# Side-chain choices in a nanobody against a bacterial CRM domain-containing protein

Target sequence: MKNKLSNIKKKALRKKAYSLKPIVMIGQKGLTETVIAEIDSALNIHELIKIRIRGSDKDERIKQCSQIEQQLNADIVHQIGFITVLYRPAPS

Starting nanobody sequence: EVQLVESGGGLVQPGGSLRLSCAASGFSFSHYIMSWVRQAPGKGLEWIGRITGFGYIIYNPSLKSLVTISRDNSKNTLYLQMNSLRAEDTATYYCARTKILDPSLDYWGQGTTVTVSS

In silico complex, binder last:
């Protein structure tokens, strides 16, 4: 079970994420085992990351982000265009 | 072919400890989220928790204080450490692999049986 991130926390995290560069790219093949592993690794190292999703329409990008959220227990902080900001702090 | 083989089960006295292992082969172990599940005699399946390829762990809240999940990607092995075992922990314990594109479990081991009894 995962606690929902509060709107106040999301706003603070969006502000912190503004200057981040995307460090993971989802290409035309979508979510693969390799992409999931890259996102998992990046979240372990940085906790707050920016990813770029290309080669998909808007509905598919939303679906892929929902899958990341569920599979990796991550929160979507912000999503606009091809950019998604993800947050997963170290387990408490 | 994907194979998951659990080991380390057996008879243990109440209060004892046990470490279960799951040897994985036939797939890129470090890329997959892995789960432990148990089934007590006559009961349904109870999810214990899961661990991502790089070690992020999500536990069933009701079992979090009783178990520790870990993995060693260099050995393709998943572990379940259980401490302070009680009779209600008697069950068959399975390791399972999470599908890439949804949270369901696509491959299961045969299970290893843990019996907690005086």
């Amino acid at each position: 079970m995962k606690n929902k991130l509060s709107n106040i926390k999301k706003k603070a995290l969006r502000k912190k994420a503004y200057s981040l560069k995307p460090i993971v790219m989802i290409g035309q093949k979508g979510l693969t085992e390799t992409v999931i592993a890259e996102i998992d690794s990046a979240l372990n190292i940085h906790e707050l990351i920016k990813i770029r999703i290309r080669g998909s329409d808007k509905d598919e990008r939303i679906k892929q982000c929902s899958q990341i959220e569920q599979q990796l227990n991550a929160d979507i902080v912000h999503q606009i265009g091809f950019i998604t900001v993800l947050y997963r702090p170290a387990p408490s | 072919e994907v194979q998951l083989v659990e080991s380390g089960g057996g008879l243990v006295q109440p209060g004892g400890s046990l470490r279960l292992s799951c040897a994985a082969s036939g797939f890129s172990f470090s890329h997959y989220i892995m789960s432990w599940v148990r089934q007590a005699p006559g009961k349904g399946l109870e999810w214990i928790g899961r661990i991502t390829g790089f070690g992020y762990i999500i536990y069933n809240p009701s079992l979090k204080s009783l178990v520790t999940i870990s993995r060693d990607n260099s050995k393709n092995t998943l572990y379940l450490q259980m401490n302070s075992l009680r009779a209600e922990d008697t069950a068959t314990y399975y390791c399972a692999r999470t599908k890439i594109l949804d949270p369901s479990l696509d491959y299961w081991g045969q299970g290893t049986t843990v019996t907690v009894s005086s």

The site on this bacterial CRM domain-containing protein comprised a helix bearing E33, A37, D40 and N44, a second helical stretch bearing Q67 and Q71, and loop residues including L31, N73, R88 and P91. Of the nanobody's binding loops, CDR1 lay against target E33, CDR2 spanned target D40 and N73, and CDR3 reached target L31 and Q71. Residues are numbered sequentially along each chain, without an antibody numbering scheme.

All structures and binding effects were computed rather than measured. Each candidate carried substitutions in the binder and was compared with the baseline, the best design up to that point.

## 1. Y32F

In CDR1, Y32 lay against target E33 and hydrogen-bonded to it. The binder with Y32F was predicted to roughly match the baseline, and Y32 was retained. Phenylalanine preserved the packing without the hydrogen bond, suggesting that the hydroxyl contributed little.

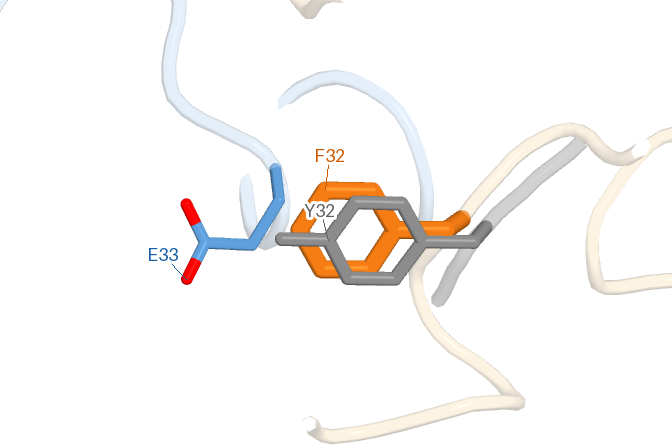
Y32F beside target E33, with the old side chain gray, the new one orange and target residues blue. In every panel, a dashed line is a polar contact in that particular model; the text goes by what most predictions agree on, which may be fewer bonds.

## 2. R50H+Y56E

In CDR2, R50 hydrogen-bonded to the backbone of target Q70, while Y56 rested on target N73, R88 and P91. Were the binder to take on R50H+Y56E, the predicted result would be a large loss of binding. No reliable pose emerged. Losing arginine's reach, tyrosine's broad ring or both may have been responsible.

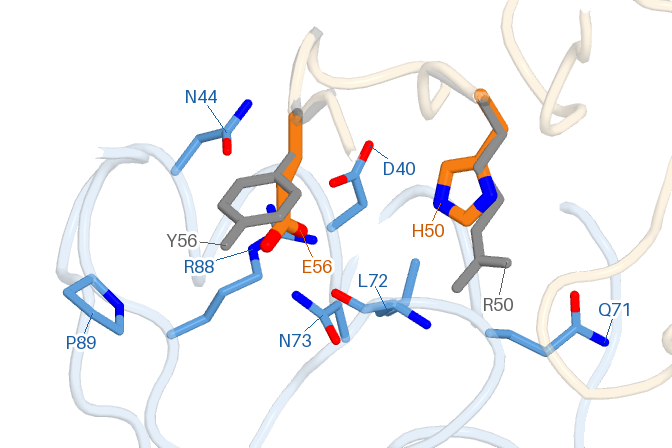
R50H+Y56E laid onto the baseline pose, with target residues including Q71, N73 and R88.

## 3. Y56V+K99G

Binder Y56 covered target N73, R88 and P91, whereas K99 in CDR3 only grazed target Q71. The computed binding call for Y56V+K99G was a large loss. The candidate could not be placed with confidence. Valine offers less surface than tyrosine and glycine can loosen a loop, but these effects were not separated.

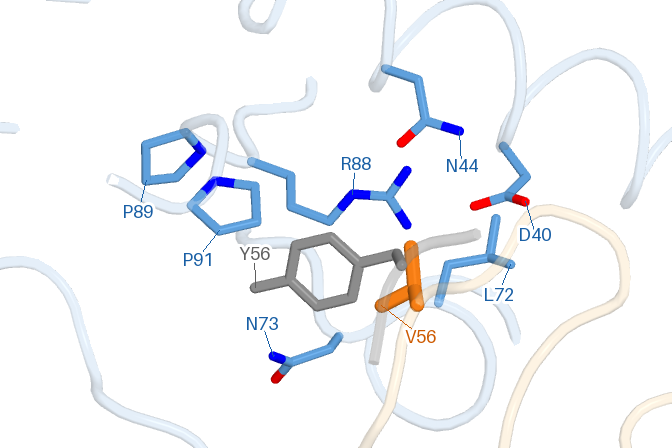
Y56V with surrounding target residues, including N73, R88 and P91.

## 4. F54S

In CDR2, F54 lay across target A37, D40 and S41, and its backbone hydrogen-bonded to target D40 and N44. The binder with F54S was predicted to outbind the baseline, and the substitution was carried forward.

Serine kept the backbone bond to target D40, added a side-chain bond to it and sat against target N44. Elsewhere, the backbone of binder D102 gained a bond to target Q67. A small hydrogen-bond donor probably suited this polar patch better than a hydrophobic ring.

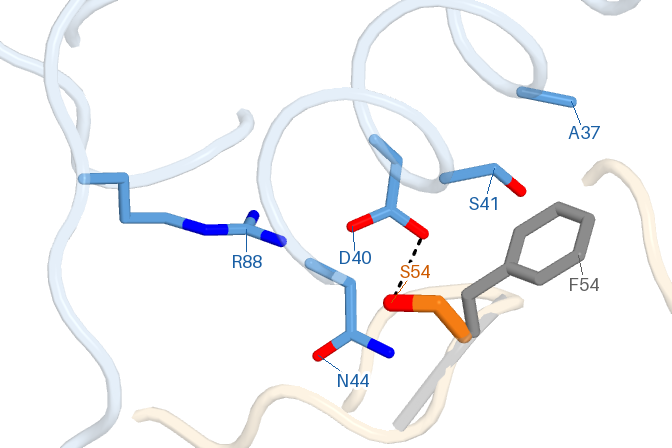
F54S with target A37, D40, S41, N44 and R88.

## 5. T98E

In CDR3, T98 made only marginal contact with target Q71. With T98E, the expected result was an improvement in binding, and this candidate became the baseline.

Glutamate hydrogen-bonded to target Q71, plausibly because its longer side chain could reach the amide. Other shifts may also have mattered: binder H31 gained a bond to target E33, and binder L101 settled against target I36 and Q67. Binder R50 and Y56 lost bonds to target Q70 and N73, respectively, and binder I100 left target T32.

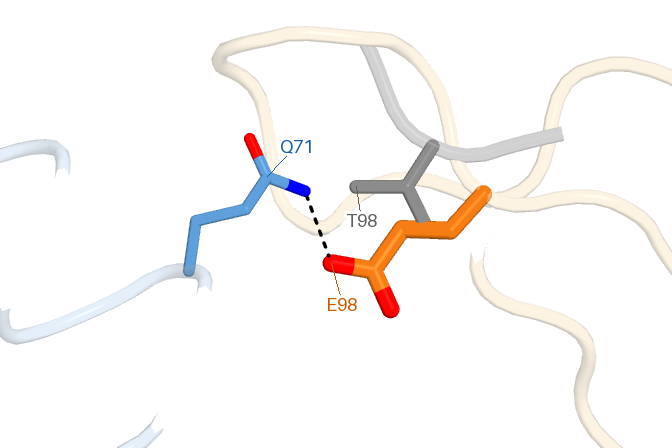
T98E beside target Q71.

## 6. H31N+L101F

Binder H31 bonded to target E33 and touched target A37. Binder L101 nestled among target L31, I36 and Q67, with a backbone bond to target Q71. The modelled call for H31N+L101F was a large loss of binding.

Asparagine preserved histidine's contacts, and phenylalanine preserved leucine's except that with target I36. A poorly fitting ring is one explanation, although neither substitution was tested alone.

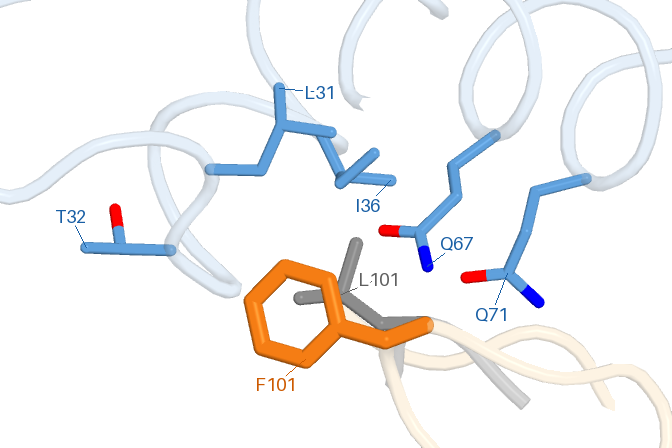
L101F among target L31, T32, I36, Q67 and Q71.

## 7. I100Q

In CDR3, I100 leaned on target E33. The binder with I100Q was predicted to underperform the baseline. Glutamine merely brushed target E33, I36 and Q71, and binder E98 lost its bond to target Q71. Nonpolar packing here may have helped position the rest of the loop.

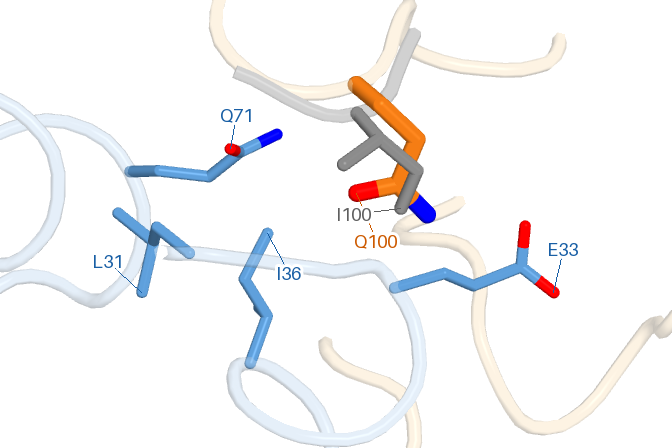
I100Q with target L31, E33, I36 and Q71.

## 8. H31K+R50Y

Binder H31 contacted target E33 and A37, while binder R50 now bonded to the backbone of target Q71. Were the binder to adopt H31K+R50Y, predicted binding would fall sharply. The model gave no dependable pose. Lysine could in principle pair with target E33, but any such benefit may have been outweighed by poor fit or by the removal of arginine.

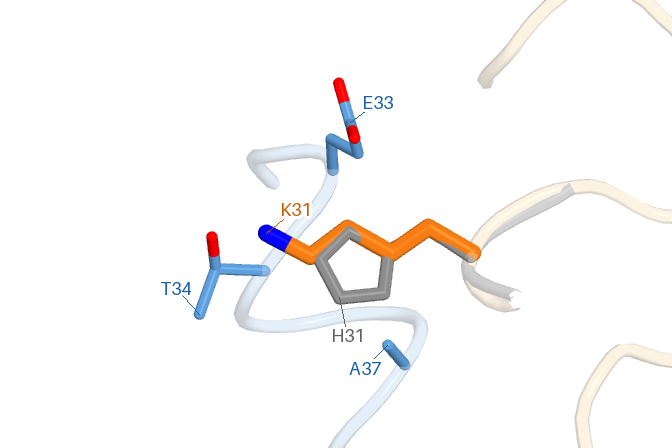
H31K laid onto the baseline pose, near target E33, T34 and A37.

## 9. Y32W

Binder Y32 still touched and hydrogen-bonded to target E33. The computed binding call for Y32W was essentially no change, so the baseline stood. Tryptophan kept the packing but not the bond, and binder L101 lost contact with target I36. A larger ring apparently offered no net advantage.

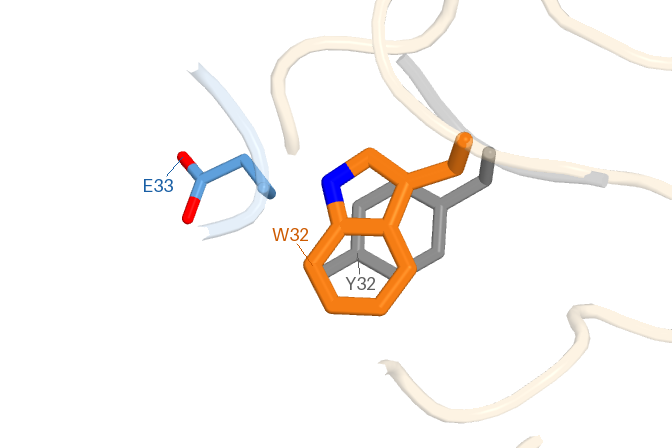
Y32W beside target E33.

## 10. I100L+D102S

Binder I100 rested against target E33, and binder D102 scarcely reached target Q71. The binder with I100L+D102S was predicted to outbind the baseline, and both substitutions were carried forward.

Leucine maintained the contact with target E33, while the serine backbone hydrogen-bonded to target Q71. Altered branching or the removal of a negative charge may have helped CDR3 settle, but the gain could be assigned only to the pair.

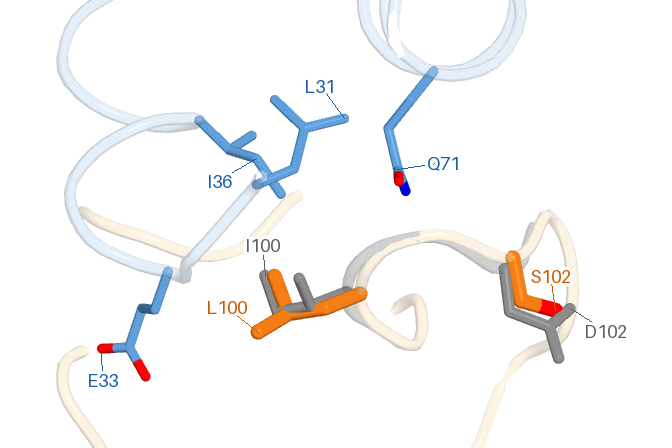
I100L+D102S with target L31, E33, I36 and Q71.

## 11. T52N

In CDR2, T52 sat against target D40 and hydrogen-bonded to it. With T52N, the expected result was a severe loss of binding. No convincing arrangement of the complex was found. Asparagine can also donate hydrogen bonds, so threonine's short reach and branched shape probably mattered beyond polarity alone.

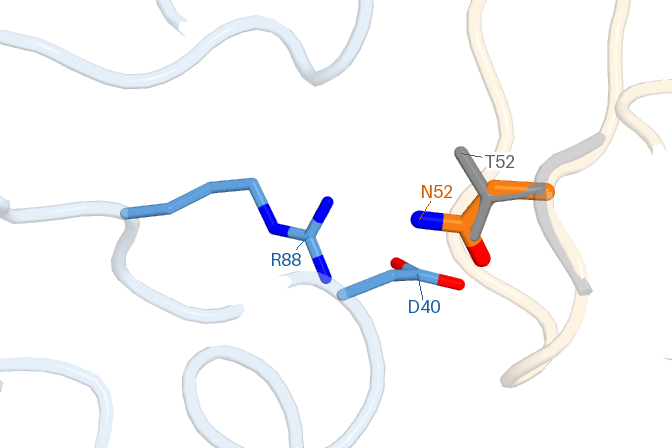
T52N laid onto the baseline pose, near target D40 and R88.

## 12. L100R

Binder L100 lay against target E33. The modelled binding call for L100R was a large loss, and the pose was uncertain. A nearby glutamate was thus no guarantee that a positive charge would help. As with I100Q, the result suggested a preference for nonpolar packing, perhaps against the carbon portion of target E33.

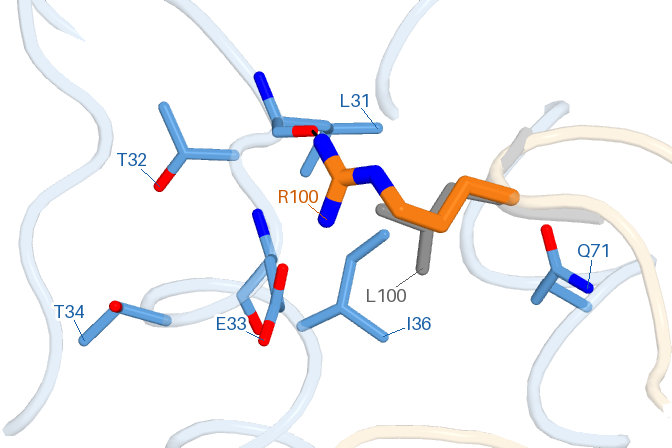
L100R with target residues including L31, E33 and I36.

## 13. S102D+S104D

Binder S102 bonded through its backbone to target Q71, while binder S104 had no persistent target contact. The binder with S102D+S104D was predicted to underperform the baseline.

The backbone bond survived and position 104 remained unengaged, so the contacts did not explain the decline. Added negative charge may have been unfavorable near a site containing target E33 and D40.

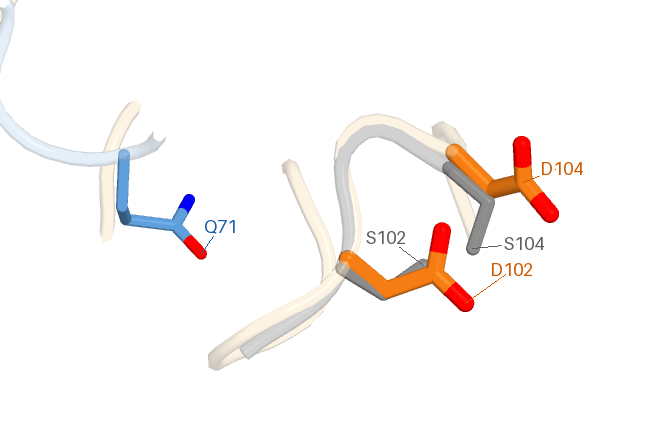
S102D+S104D with target Q71.

## 14. R50H

Binder R50 hydrogen-bonded to target N73 and to the backbone of target Q71. Were the binder to take on R50H alone, the computed result would be a large loss of binding.

The model could not settle on a pose. Histidine is shorter and usually neutral, and probably could not replace arginine's far-reaching donor group. This reading also fitted both earlier pairs that removed R50.

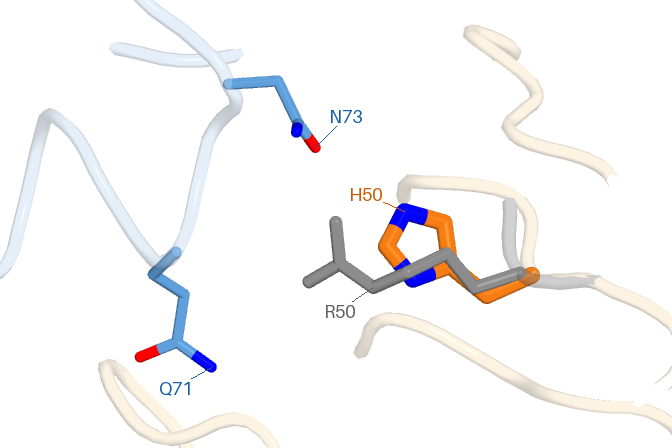
R50H laid onto the baseline pose, near target Q71 and N73.

## 15. E98R+K99P

The side chain of binder E98 and the backbone of binder K99 both bonded to target Q71. The predicted binding call for E98R+K99P was a large loss.

Both new residues made only glancing contact. Although the backbone of binder L100 gained a bond to target Q71, binder R50 lost its bonds and binder S54 lost its bond to the target D40 backbone. Charge reversal, proline's constrained backbone or both may have disturbed the interface beyond CDR3.

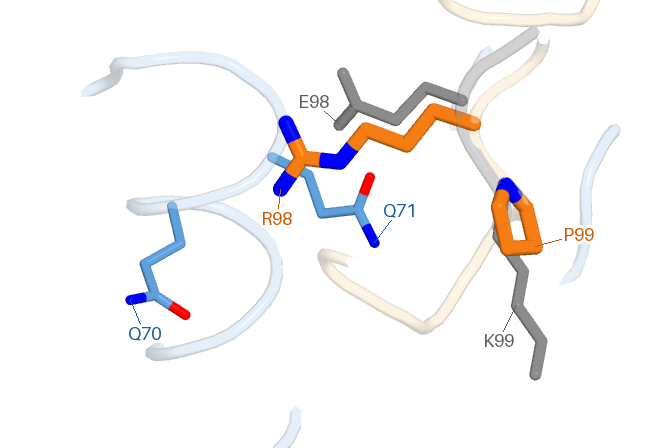
E98R+K99P beside target Q70 and Q71.

## 16. K99F+L100V

Binder K99 made its backbone bond to target Q71, and binder L100 touched target E33. The binder with K99F+L100V was predicted to fall far below the baseline.

Both contacts persisted. Valine also reached target T32 and formed a backbone bond to target Q71, and binder P103 met target Q70. However, binder H31 and S54 lost bonds to target E33 and R88, respectively, and binder L101 left target I36. Local gains may have come at the expense of the wider fit.

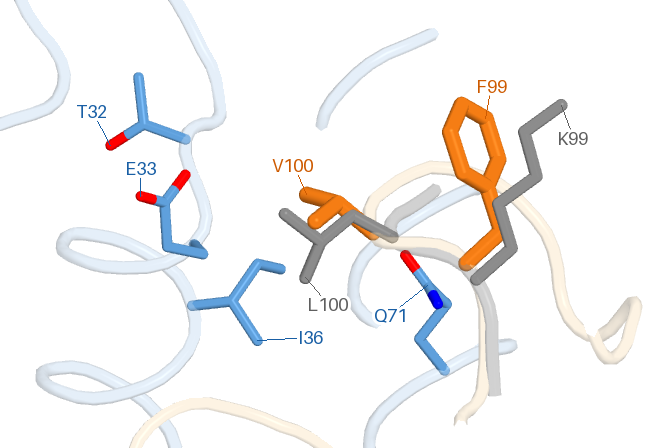
K99F+L100V with target T32, E33, I36 and Q71.

## 17. G53K

In CDR2, the backbone of G53 hydrogen-bonded to target D40. With G53K, the expected result was a steep loss of binding. No trustworthy pose was obtained. Glycine probably allowed a close approach to the helix that left no room for lysine.

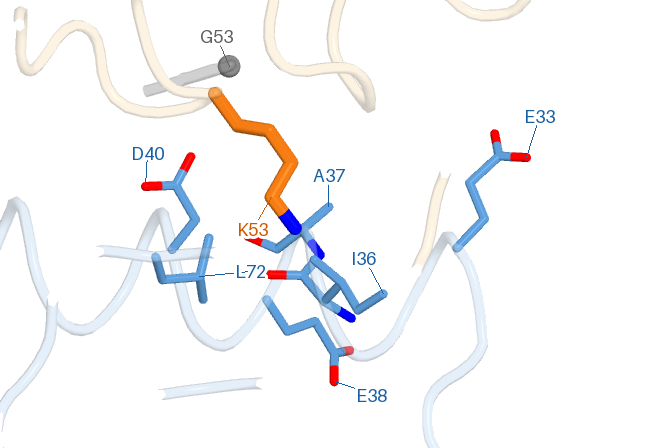
G53K laid onto the baseline pose, with target residues including I36, A37 and D40.

## 18. Y32S

Binder Y32 lay against target E33 and shared a hydrogen bond with it. The computed binding call for Y32S was no appreciable change, and tyrosine stayed.

Serine hardly reached target E33. Binder L100 gained contact with target I36, while binder H31 and S54 lost some hydrogen bonding. Together with Y32F and Y32W, this suggested that position 32 contributed little despite lying at the interface.

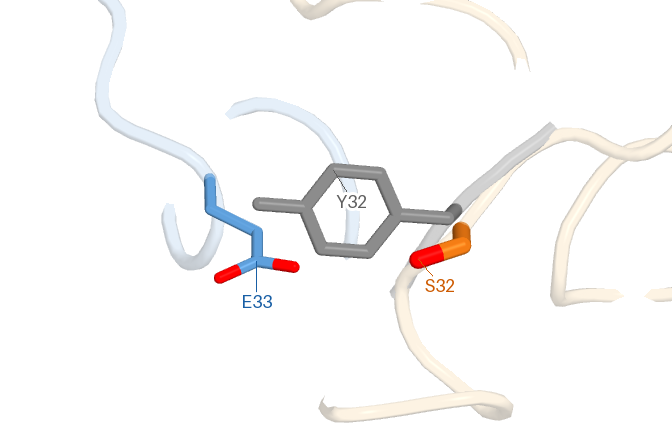
Y32S beside target E33.

## The final design and what the target favors

The best design carried F54S+T98E+I100L+D102S. It had a confidently modelled interface and was predicted to bind far better than the starting nanobody.

Final sequence: EVQLVESGGGLVQPGGSLRLSCAASGFSFSHYIMSWVRQAPGKGLEWIGRITGSGYIIYNPSLKSLVTISRDNSKNTLYLQMNSLRAEDTATYYCAREKLLSPSLDYWGQGTTVTVSS

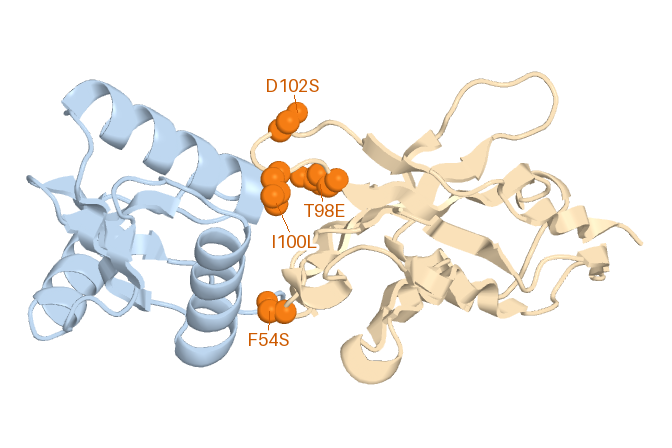
The final complex, with the target pale blue, the binder pale orange and side chains that differ from the start as orange spheres.

In CDR2, the predictions favored small residues facing target D40: threonine at 52, glycine at 53 and serine at 54. They also favored arginine at 50, reaching target Q71 and N73. Binder Y56 covered target N73, R88 and P91, although its importance was never tested alone.

In CDR3, they favored hydrogen bonds to target Q71, made by glutamate at 98 and the backbone at 99, 101 and 102. Leucines at 100 and 101 supplied nonpolar packing around target L31, E33 and I36. In CDR1, H31 engaged target E33, while binder position 32 tolerated both aromatic and small side chains.

The predictions argued against histidine at 50, asparagine at 52, bulk at 53 or 54, and glutamine or arginine at 100. Paired substitutions gave less specific warnings against removing the ring at 56, placing arginine at 98 with proline at 99, introducing phenylalanine at 99 or 101, and adding acidic residues at 102 and 104.